# Side-chain swaps in a minibinder against a cupin barrel protein

The starting design was a helical minibinder of 87 residues, modelled against a Cupin 2 conserved barrel domain protein from Bacillota.

Target sequence: MISRGSEMFKEIKEQMRGGKGSVEITHILKQDEINGKARLIAKVSLNPGCSIGWHEHVNEEEIYYIIRGKALVDDNGEKHELNPGDASLTVGGKFHSIENIGDDVLEFVAIILLYV

Starting binder: NPPTPAELDAMFRRHVREVRRLIAAGSSAGALERMSRLYRQLMRQTRAAAEAARGKVEYSDYDDVFEQAQGQRLVLQLYIRELRARQ

Predicted complex (target, then binder):
């Protein structure tokens, strides 16, 4: 199957996980289109100063892969600046957050893999 | 009064603990399916609470609890599918 960018489902969440501003989630694939053990395969967009707040993953792990912009990722208490081409992995039992600390839109791919 | 986001989260966590106990006890796919139905009922309650809180400061907290519960719902569904394939 092919997922066309013009047809992808988009949603906007406010103060996601207690973060700042809006988060745009473009579902590269919808959950019913994913056959593997994943619940999220999406492109996430944050305007400058916006964030996804501090939260835990349980029986799952999340990958962020930075496409554009500059992110500050708090990885279980360790803060890292991520640039395009950089990635983070937060495993089950750990916490993380991400903030756009740049002047342009931050875009990254988010993938959540389920521990089954 | 309707449950708070924290109370709903606690209910979801309690349900996950019971599912883990049933899995460890070697429970049938049928028993786990009953737990899955109860979990989805709680998810519907959480979604209803989120919609009732739309435009209020609590909305994002209810939405966060709902989204977290989606993951555990899928984990249980995948486990039941695998269990049935072995039987």

The binder lay against the target mainly through helix 3. Its Asp63 and Glu67 formed salt bridges with target Lys13, Asp64 and Gln68 hydrogen-bonded to target Arg17, and Gln72 bonded to the target loop at Val58 and Asn59. Farther along, binder Leu74, Val75 and Leu78 rested on target Arg39, Leu114 and Val116, respectively. From helix 1, Arg13 paired with target Glu56 and Arg20 hydrogen-bonded to target Asn59.

Every structure and outcome here was computed, and none was measured. Each mutant was built on the best design so far, the incumbent, and compared with it.

## 1. L78M

L78M, in helix 3, was predicted to stabilize the complex greatly. Leucine had rested on target Val116, whereas methionine only grazed the target loop of Asn35, Gly36 and Lys37. The pose shifted, bringing binder Phe12 onto target Val58 and binder Val16 onto target Val58 and Asn59, at the cost of hydrogen bonds from binder Asp64, Gln68 and Gln72. The benefit probably came from this reseating, which a flexible, unbranched side chain may have allowed. The mutant became the incumbent.

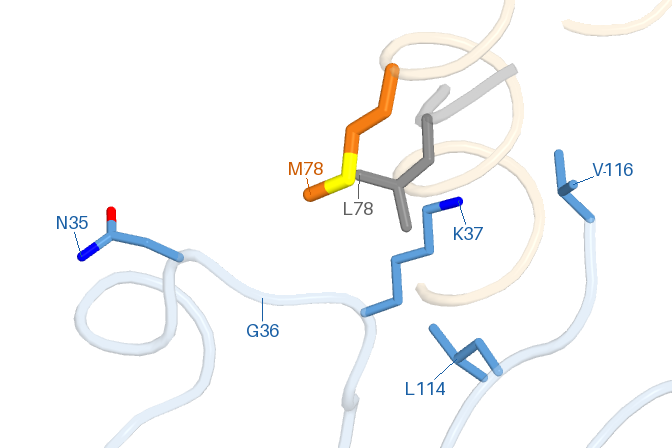
L78M with target Asn35, Gly36, Lys37 and Val116, showing the old side chain in gray, the new one in orange and target residues in blue. Each close-up shows one of several predicted models, with close polar atoms joined by dashes; the description keeps to bonds found in a majority of the models.

## 2. Y79F

Y79F was predicted to destabilize the complex severely. Both rings, on helix 3, lay against target Val116, and binder Gln70 even gained a hydrogen bond to target Gln31. The swap removed only a hydroxyl group, and the contacts did not explain why that cost so much.

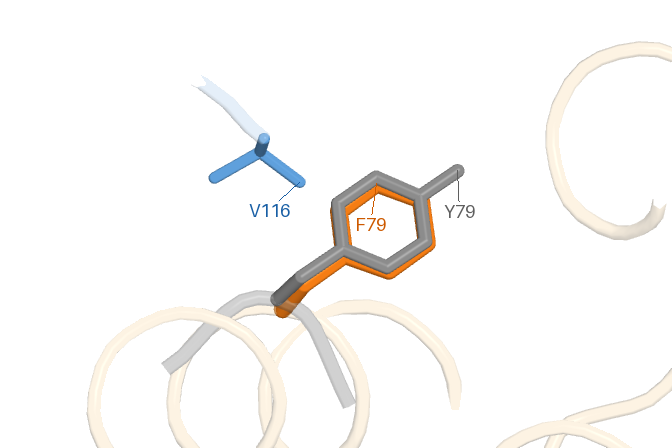
Y79F beside target Val116.

## 3. Q72R

A large destabilization was predicted for Q72R. In the incumbent, this helix 3 glutamine packed against target Asn59 and hydrogen-bonded to both its side chain and its backbone. Arginine reached instead to the target's Val58 backbone, Glu60 and Leu114, while binder Phe12, Val57 and Val75 each lost a packing contact. A new salt bridge to Glu60 apparently could not repay the lost fit around Asn59.

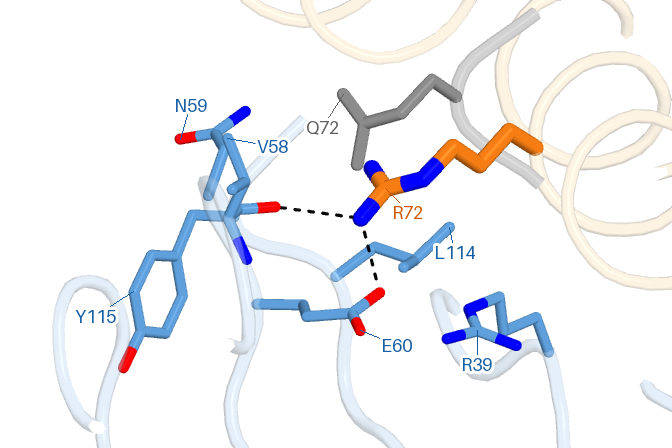
Q72R among target Val58, Asn59, Glu60 and Leu114.

## 4. Q72M

Q72M, too, was predicted to destabilize the complex heavily. Methionine is close to glutamine in size but lacks the amide that donates and accepts hydrogen bonds. It left target Asn59 for target Val116, and binder Val16 came off target Val58. Nonpolar packing seemed a poor substitute for the polar bonds.

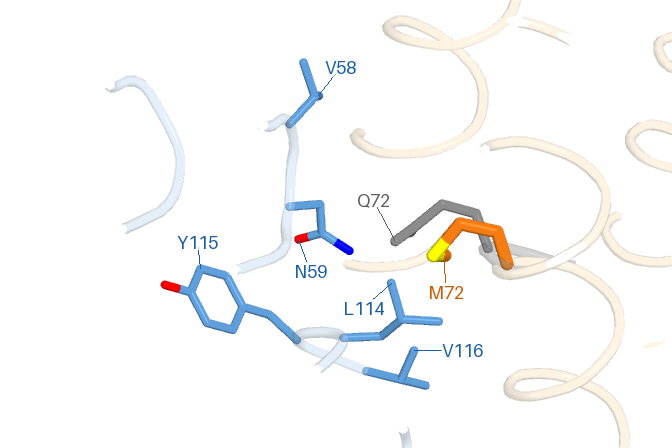
Q72M near target Val58, Asn59 and Val116.

## 5. E67Q

The model predicted that E67Q would strongly destabilize the complex. Glu67, on helix 3, had formed a salt bridge with target Lys13 while sitting near the like-charged target Glu11. Neutral glutamine merely brushed target Arg39, and binder Val57 lost touch with target Gln15. The attraction to the lysine was presumably worth more than any relief from repulsion.

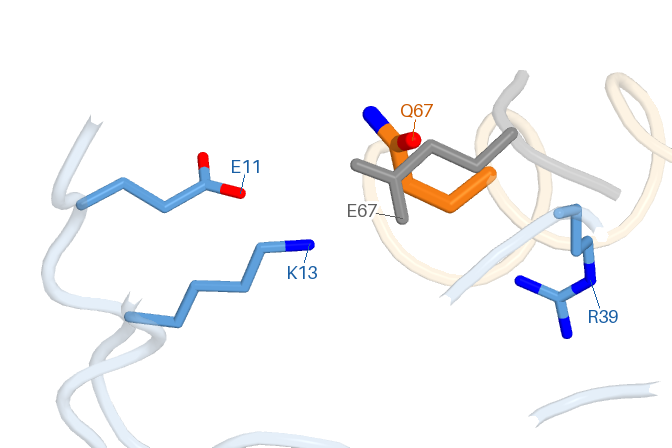
E67Q with target Glu11, Lys13 and Arg39.

## 6. Q72K

With Q72K, the complex was predicted to be far less stable. No reliable binding arrangement emerged, so the lysine's contacts could not be read. Its amine cannot accept a hydrogen bond as glutamine's amide can, which may have mattered at target Asn59, but that remained a guess.

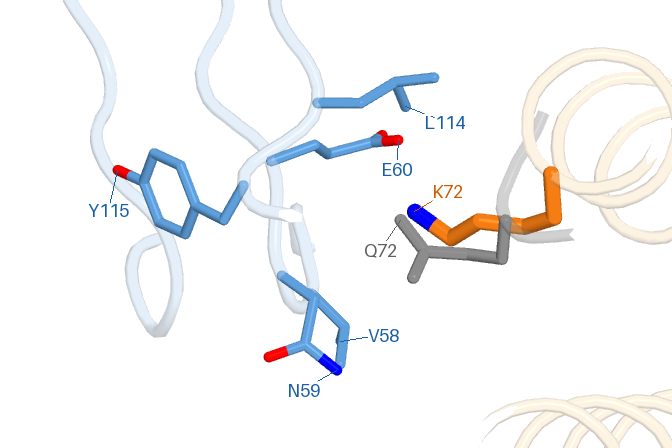
Q72K with target Val58, Asn59 and Glu60.

## 7. M78P

M78P was predicted to destabilize the complex. Methionine's light touch on target Asn35, Gly36 and Lys37 gave way to no consistent contact. Binder Asp64 and Gln68 recovered their hydrogen bonds to target Arg17, but binder Phe12 and Val16 left target Val58, partly undoing the changes seen with L78M. Proline lacks a backbone NH and may also have distorted helix 3.

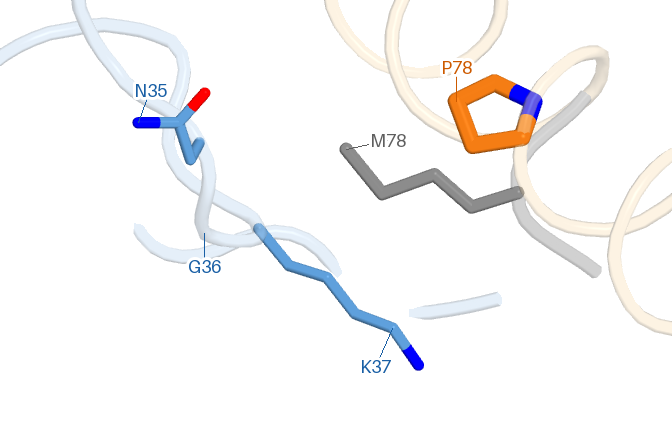
M78P beside target Asn35, Gly36 and Lys37.

## 8. D61Y

D61Y was predicted to stabilize the complex. The aspartate, early in helix 3, had no lasting partner on the target, while tyrosine lay against target Arg17 and Gly18. A flat ring suits such a spot, since it can cover both an arginine side chain and the exposed backbone of a glycine.

Elsewhere, binder Ser60 gained a hydrogen bond to the target Gln15 backbone, Glu67 a salt bridge to target Arg39, and Val75 a contact with target Tyr115. Binder Asp63 no longer sat close to the like-charged target Glu11. These gains apparently outweighed the loss of binder Asp64's bridge to target Lys13 and Gln70's contact with target Gln31. L78M/D61Y became the incumbent.

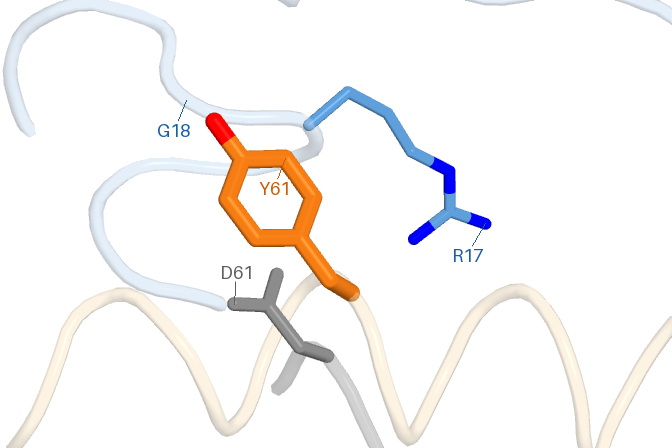
D61Y next to target Arg17 and Gly18.

## 9. F12W

For F12W, in helix 1, the prediction was a less stable complex. Tryptophan covered target Val58 as phenylalanine had, but binder Glu67 lost its bridge to target Arg39. Binder Gln72 also lost a hydrogen bond that it made to the target Tyr115 backbone in the incumbent. The larger ring may have nudged helix 3 out of place.

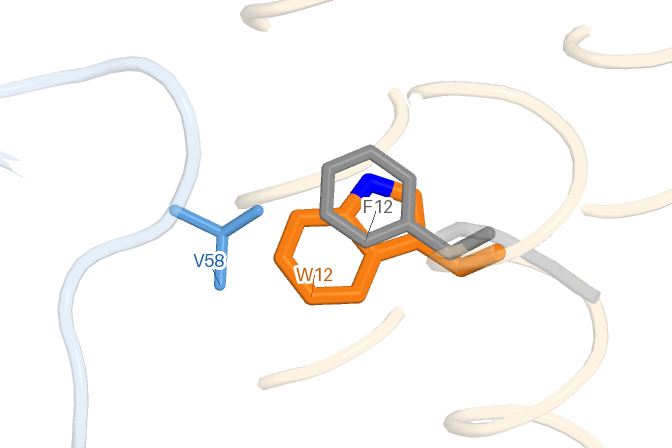
F12W beside target Val58.

## 10. Q72N

Q72N was predicted to destabilize the complex. Asparagine kept the amide and a hydrogen bond to the target Asn59 side chain. Being one carbon shorter, however, it seemed unable to reach the backbones of target Asn59 and Tyr115, which glutamine had bridged. Length evidently mattered along with chemistry.

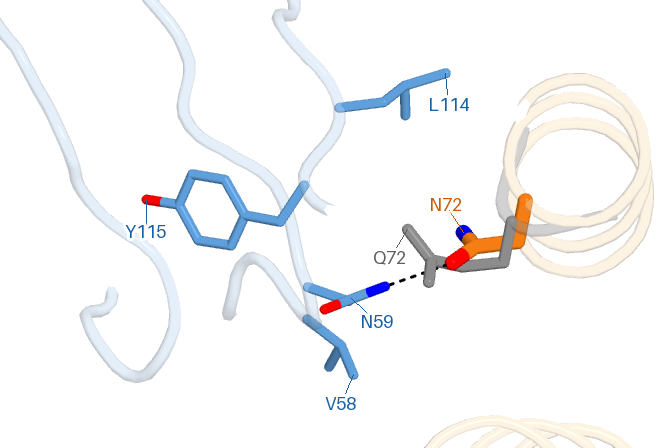
Q72N with target Asn59 and Tyr115.

## 11. V75K

V75K brought a steep predicted loss of stability. This helix 3 valine had nestled among target Lys37, Leu114, Tyr115 and Val116. Lysine kept Lys37 and Leu114 and stretched to hydrogen-bond with the backbones of target Ile34, Gly36 and Ala38, but gave up Tyr115 and Val116. Binder Ile23 also left target Val116, and the Glu67 bridge to target Arg39 and Gln72 bond to target Tyr115 disappeared. A long, charged chain seemed ill suited to this largely nonpolar site.

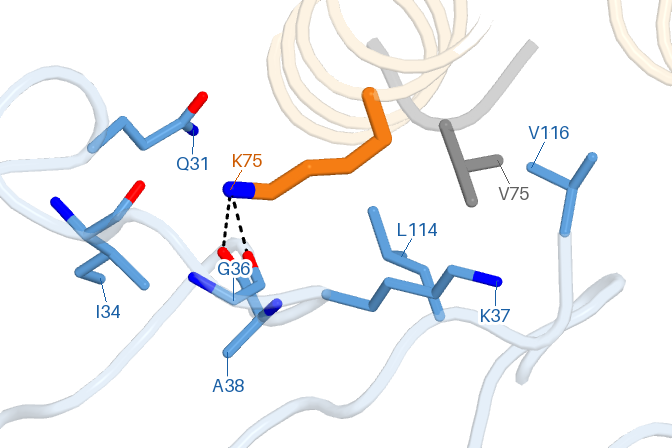
V75K among target Ile34, Gly36, Lys37, Ala38 and Leu114.

## 12. V57I

V57I was predicted to leave the stability of the complex essentially unchanged. Valine, on helix 3, touched target Gln15, and isoleucine kept that contact while also reaching target Gly18. The site appeared to have room for the extra carbon without rewarding it, so the incumbent stayed.

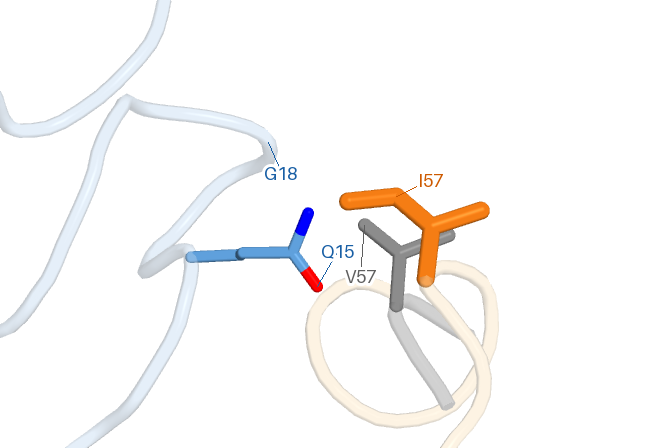
V57I near target Gln15 and Gly18.

## 13. Q72F

Q72F was predicted to destabilize the complex sharply. The ring still leaned on target Asn59 but could make none of glutamine's hydrogen bonds. Binder Arg20, Asp64 and Glu67 found new hydrogen bonds, while Ile23 lost target Val116, Ser60 lost target Gln15 and Glu67 lost its bridge to target Arg39. Simply filling the space was apparently not enough.

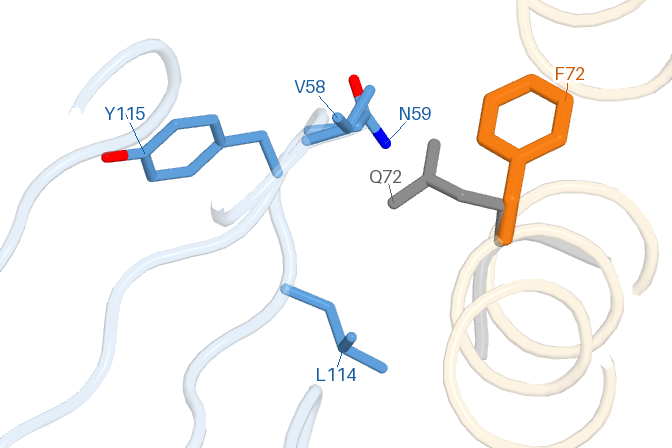
Q72F with target Asn59 and Tyr115.

## 14. F12L

According to the prediction, F12L destabilized the complex. Leucine did not hold phenylalanine's contact with target Val58, and the bond from binder Gln72 to the target Tyr115 backbone went as well. Taken with F12W, this suggested a size preference, with leucine falling short and tryptophan too bulky.

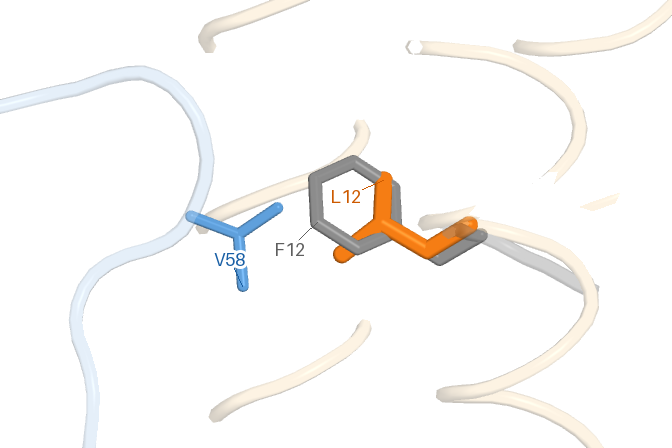
F12L beside target Val58.

## 15. R13Y

A major destabilization was predicted for R13Y. The helix 1 arginine had both packed against target Val58 and formed a salt bridge with target Glu56. Tyrosine kept only the packing. With no other contact changing, the missing charge pair was the likeliest cause.

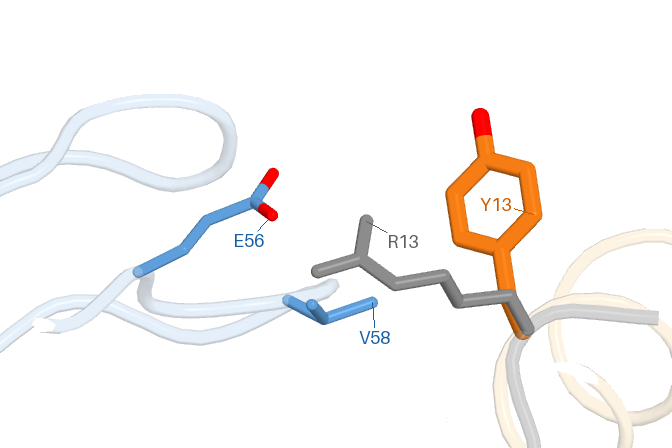
R13Y with target Glu56 and Val58.

## 16. R20N

R20N, also in helix 1, was predicted to destabilize the complex. Arginine only skimmed target Asn59 in the incumbent, and asparagine did the same, so the direct contact offered no explanation. The losses came on helix 3, where Glu67 parted from target Arg39, and Gln72 and Val75 from target Tyr115. The arginine may have helped to set the pose indirectly.

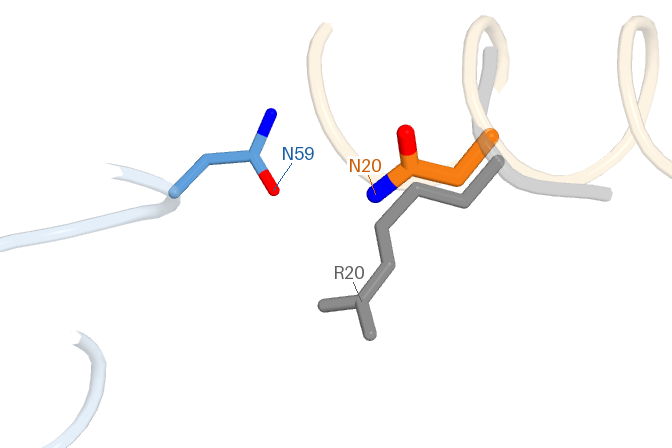
R20N near target Asn59.

## 17. V75L

The complex was predicted to lose stability with V75L. Leucine retained target Lys37, Leu114 and Val116 but not Tyr115. Binder Ile23 and Tyr79 both came off target Val116, and binder Gln72 lost its bond to target Tyr115. Even one added carbon, with different branching, seemed enough to displace the end of the target chain.

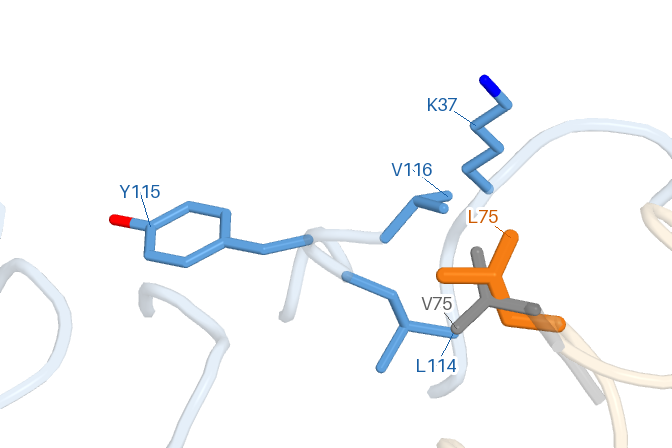
V75L among target Lys37, Leu114, Tyr115 and Val116.

## 18. Q72Y

Q72Y was predicted to destabilize the complex greatly. Tyrosine packed against target Arg39 and Leu114 and hydrogen-bonded to target Glu60 and the backbones of Val58 and Asn59. Yet glutamine's links to the Asn59 side chain and Tyr115 backbone were gone. Binder Phe12 also lost target Val58, Glu67 its bridge to target Arg39, and Val75 its contact with target Tyr115. The ring appeared to gain its contacts at its neighbours' expense.

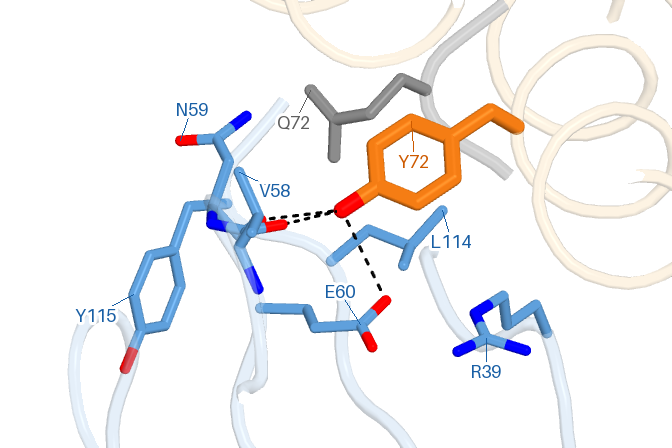
Q72Y among target Arg39, Val58, Asn59, Glu60 and Leu114.

## 19. V75Y

For V75Y, the predicted destabilization was large. Like leucine, tyrosine touched target Lys37, Leu114 and Val116 but missed Tyr115. Binder Gln72 lost its bond to target Tyr115, and binder Tyr79 left target Val116. The ring was probably too big for a site that valine filled closely.

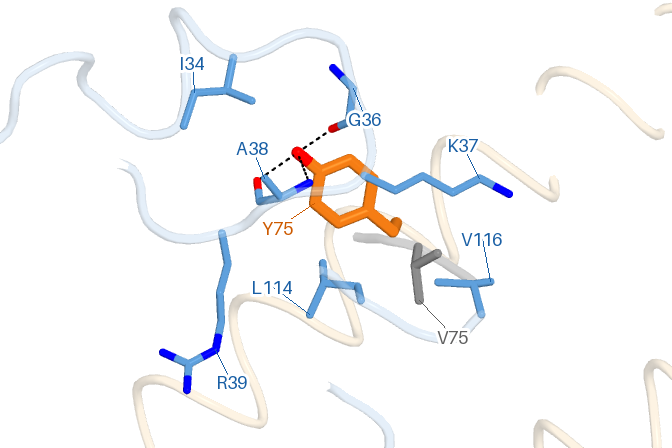
V75Y with target Lys37, Leu114 and Val116.

## What this target wants from a binder

The best design overall was L78M/D61Y. It had a confidently modelled interface and was predicted to form a far more stable complex than the starting design.

Final binder: NPPTPAELDAMFRRHVREVRRLIAAGSSAGALERMSRLYRQLMRQTRAAAEAARGKVEYSYYDDVFEQAQGQRLVLQMYIRELRARQ

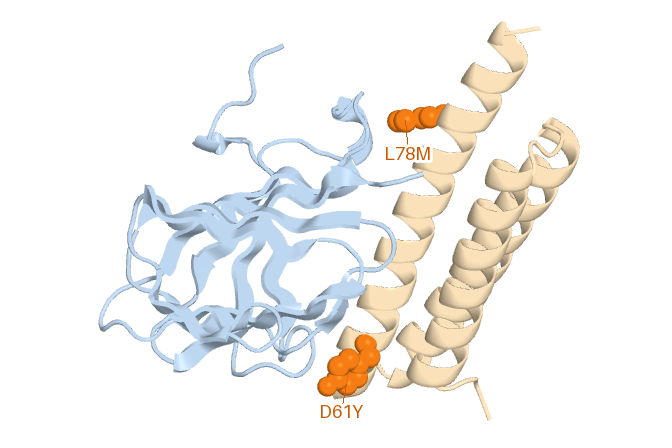
The whole final complex, with the target in pale blue, the binder in pale orange and the side chains that differ from the start as orange spheres.

On helix 3, the predictions favored glutamine at position 72, where its amide had the reach to link target Asn59 with the Tyr115 backbone. All the shorter, charged, nonpolar and aromatic replacements tried there fared worse. They also favored a compact valine at 75 against target Lys37 and Leu114 through Val116, with tyrosine at 79 and a flexible methionine at 78 beside it.

Earlier in that helix, the predictions favored tyrosine over aspartate at 61, covering target Arg17 and Gly18, and a negative charge at 67, facing target Lys13, Arg17 and Arg39. Binder Asp63 and Asp64 added salt bridges in the same area but were not tested. Position 57 accepted either valine or isoleucine.

On helix 1, the predicted preferences were phenylalanine at 12 against target Val58, arginine at 13 to pair with target Glu56 and, for less evident reasons, arginine at 20.

The predictions argued against removing the charges at 13 and 67, enlarging 75, resizing 12, putting proline at 78 and dropping the hydroxyl at 79. They also argued against judging a swap by its own new contacts, since mutants such as Q72Y and V75K gained hydrogen bonds while the surrounding interface loosened.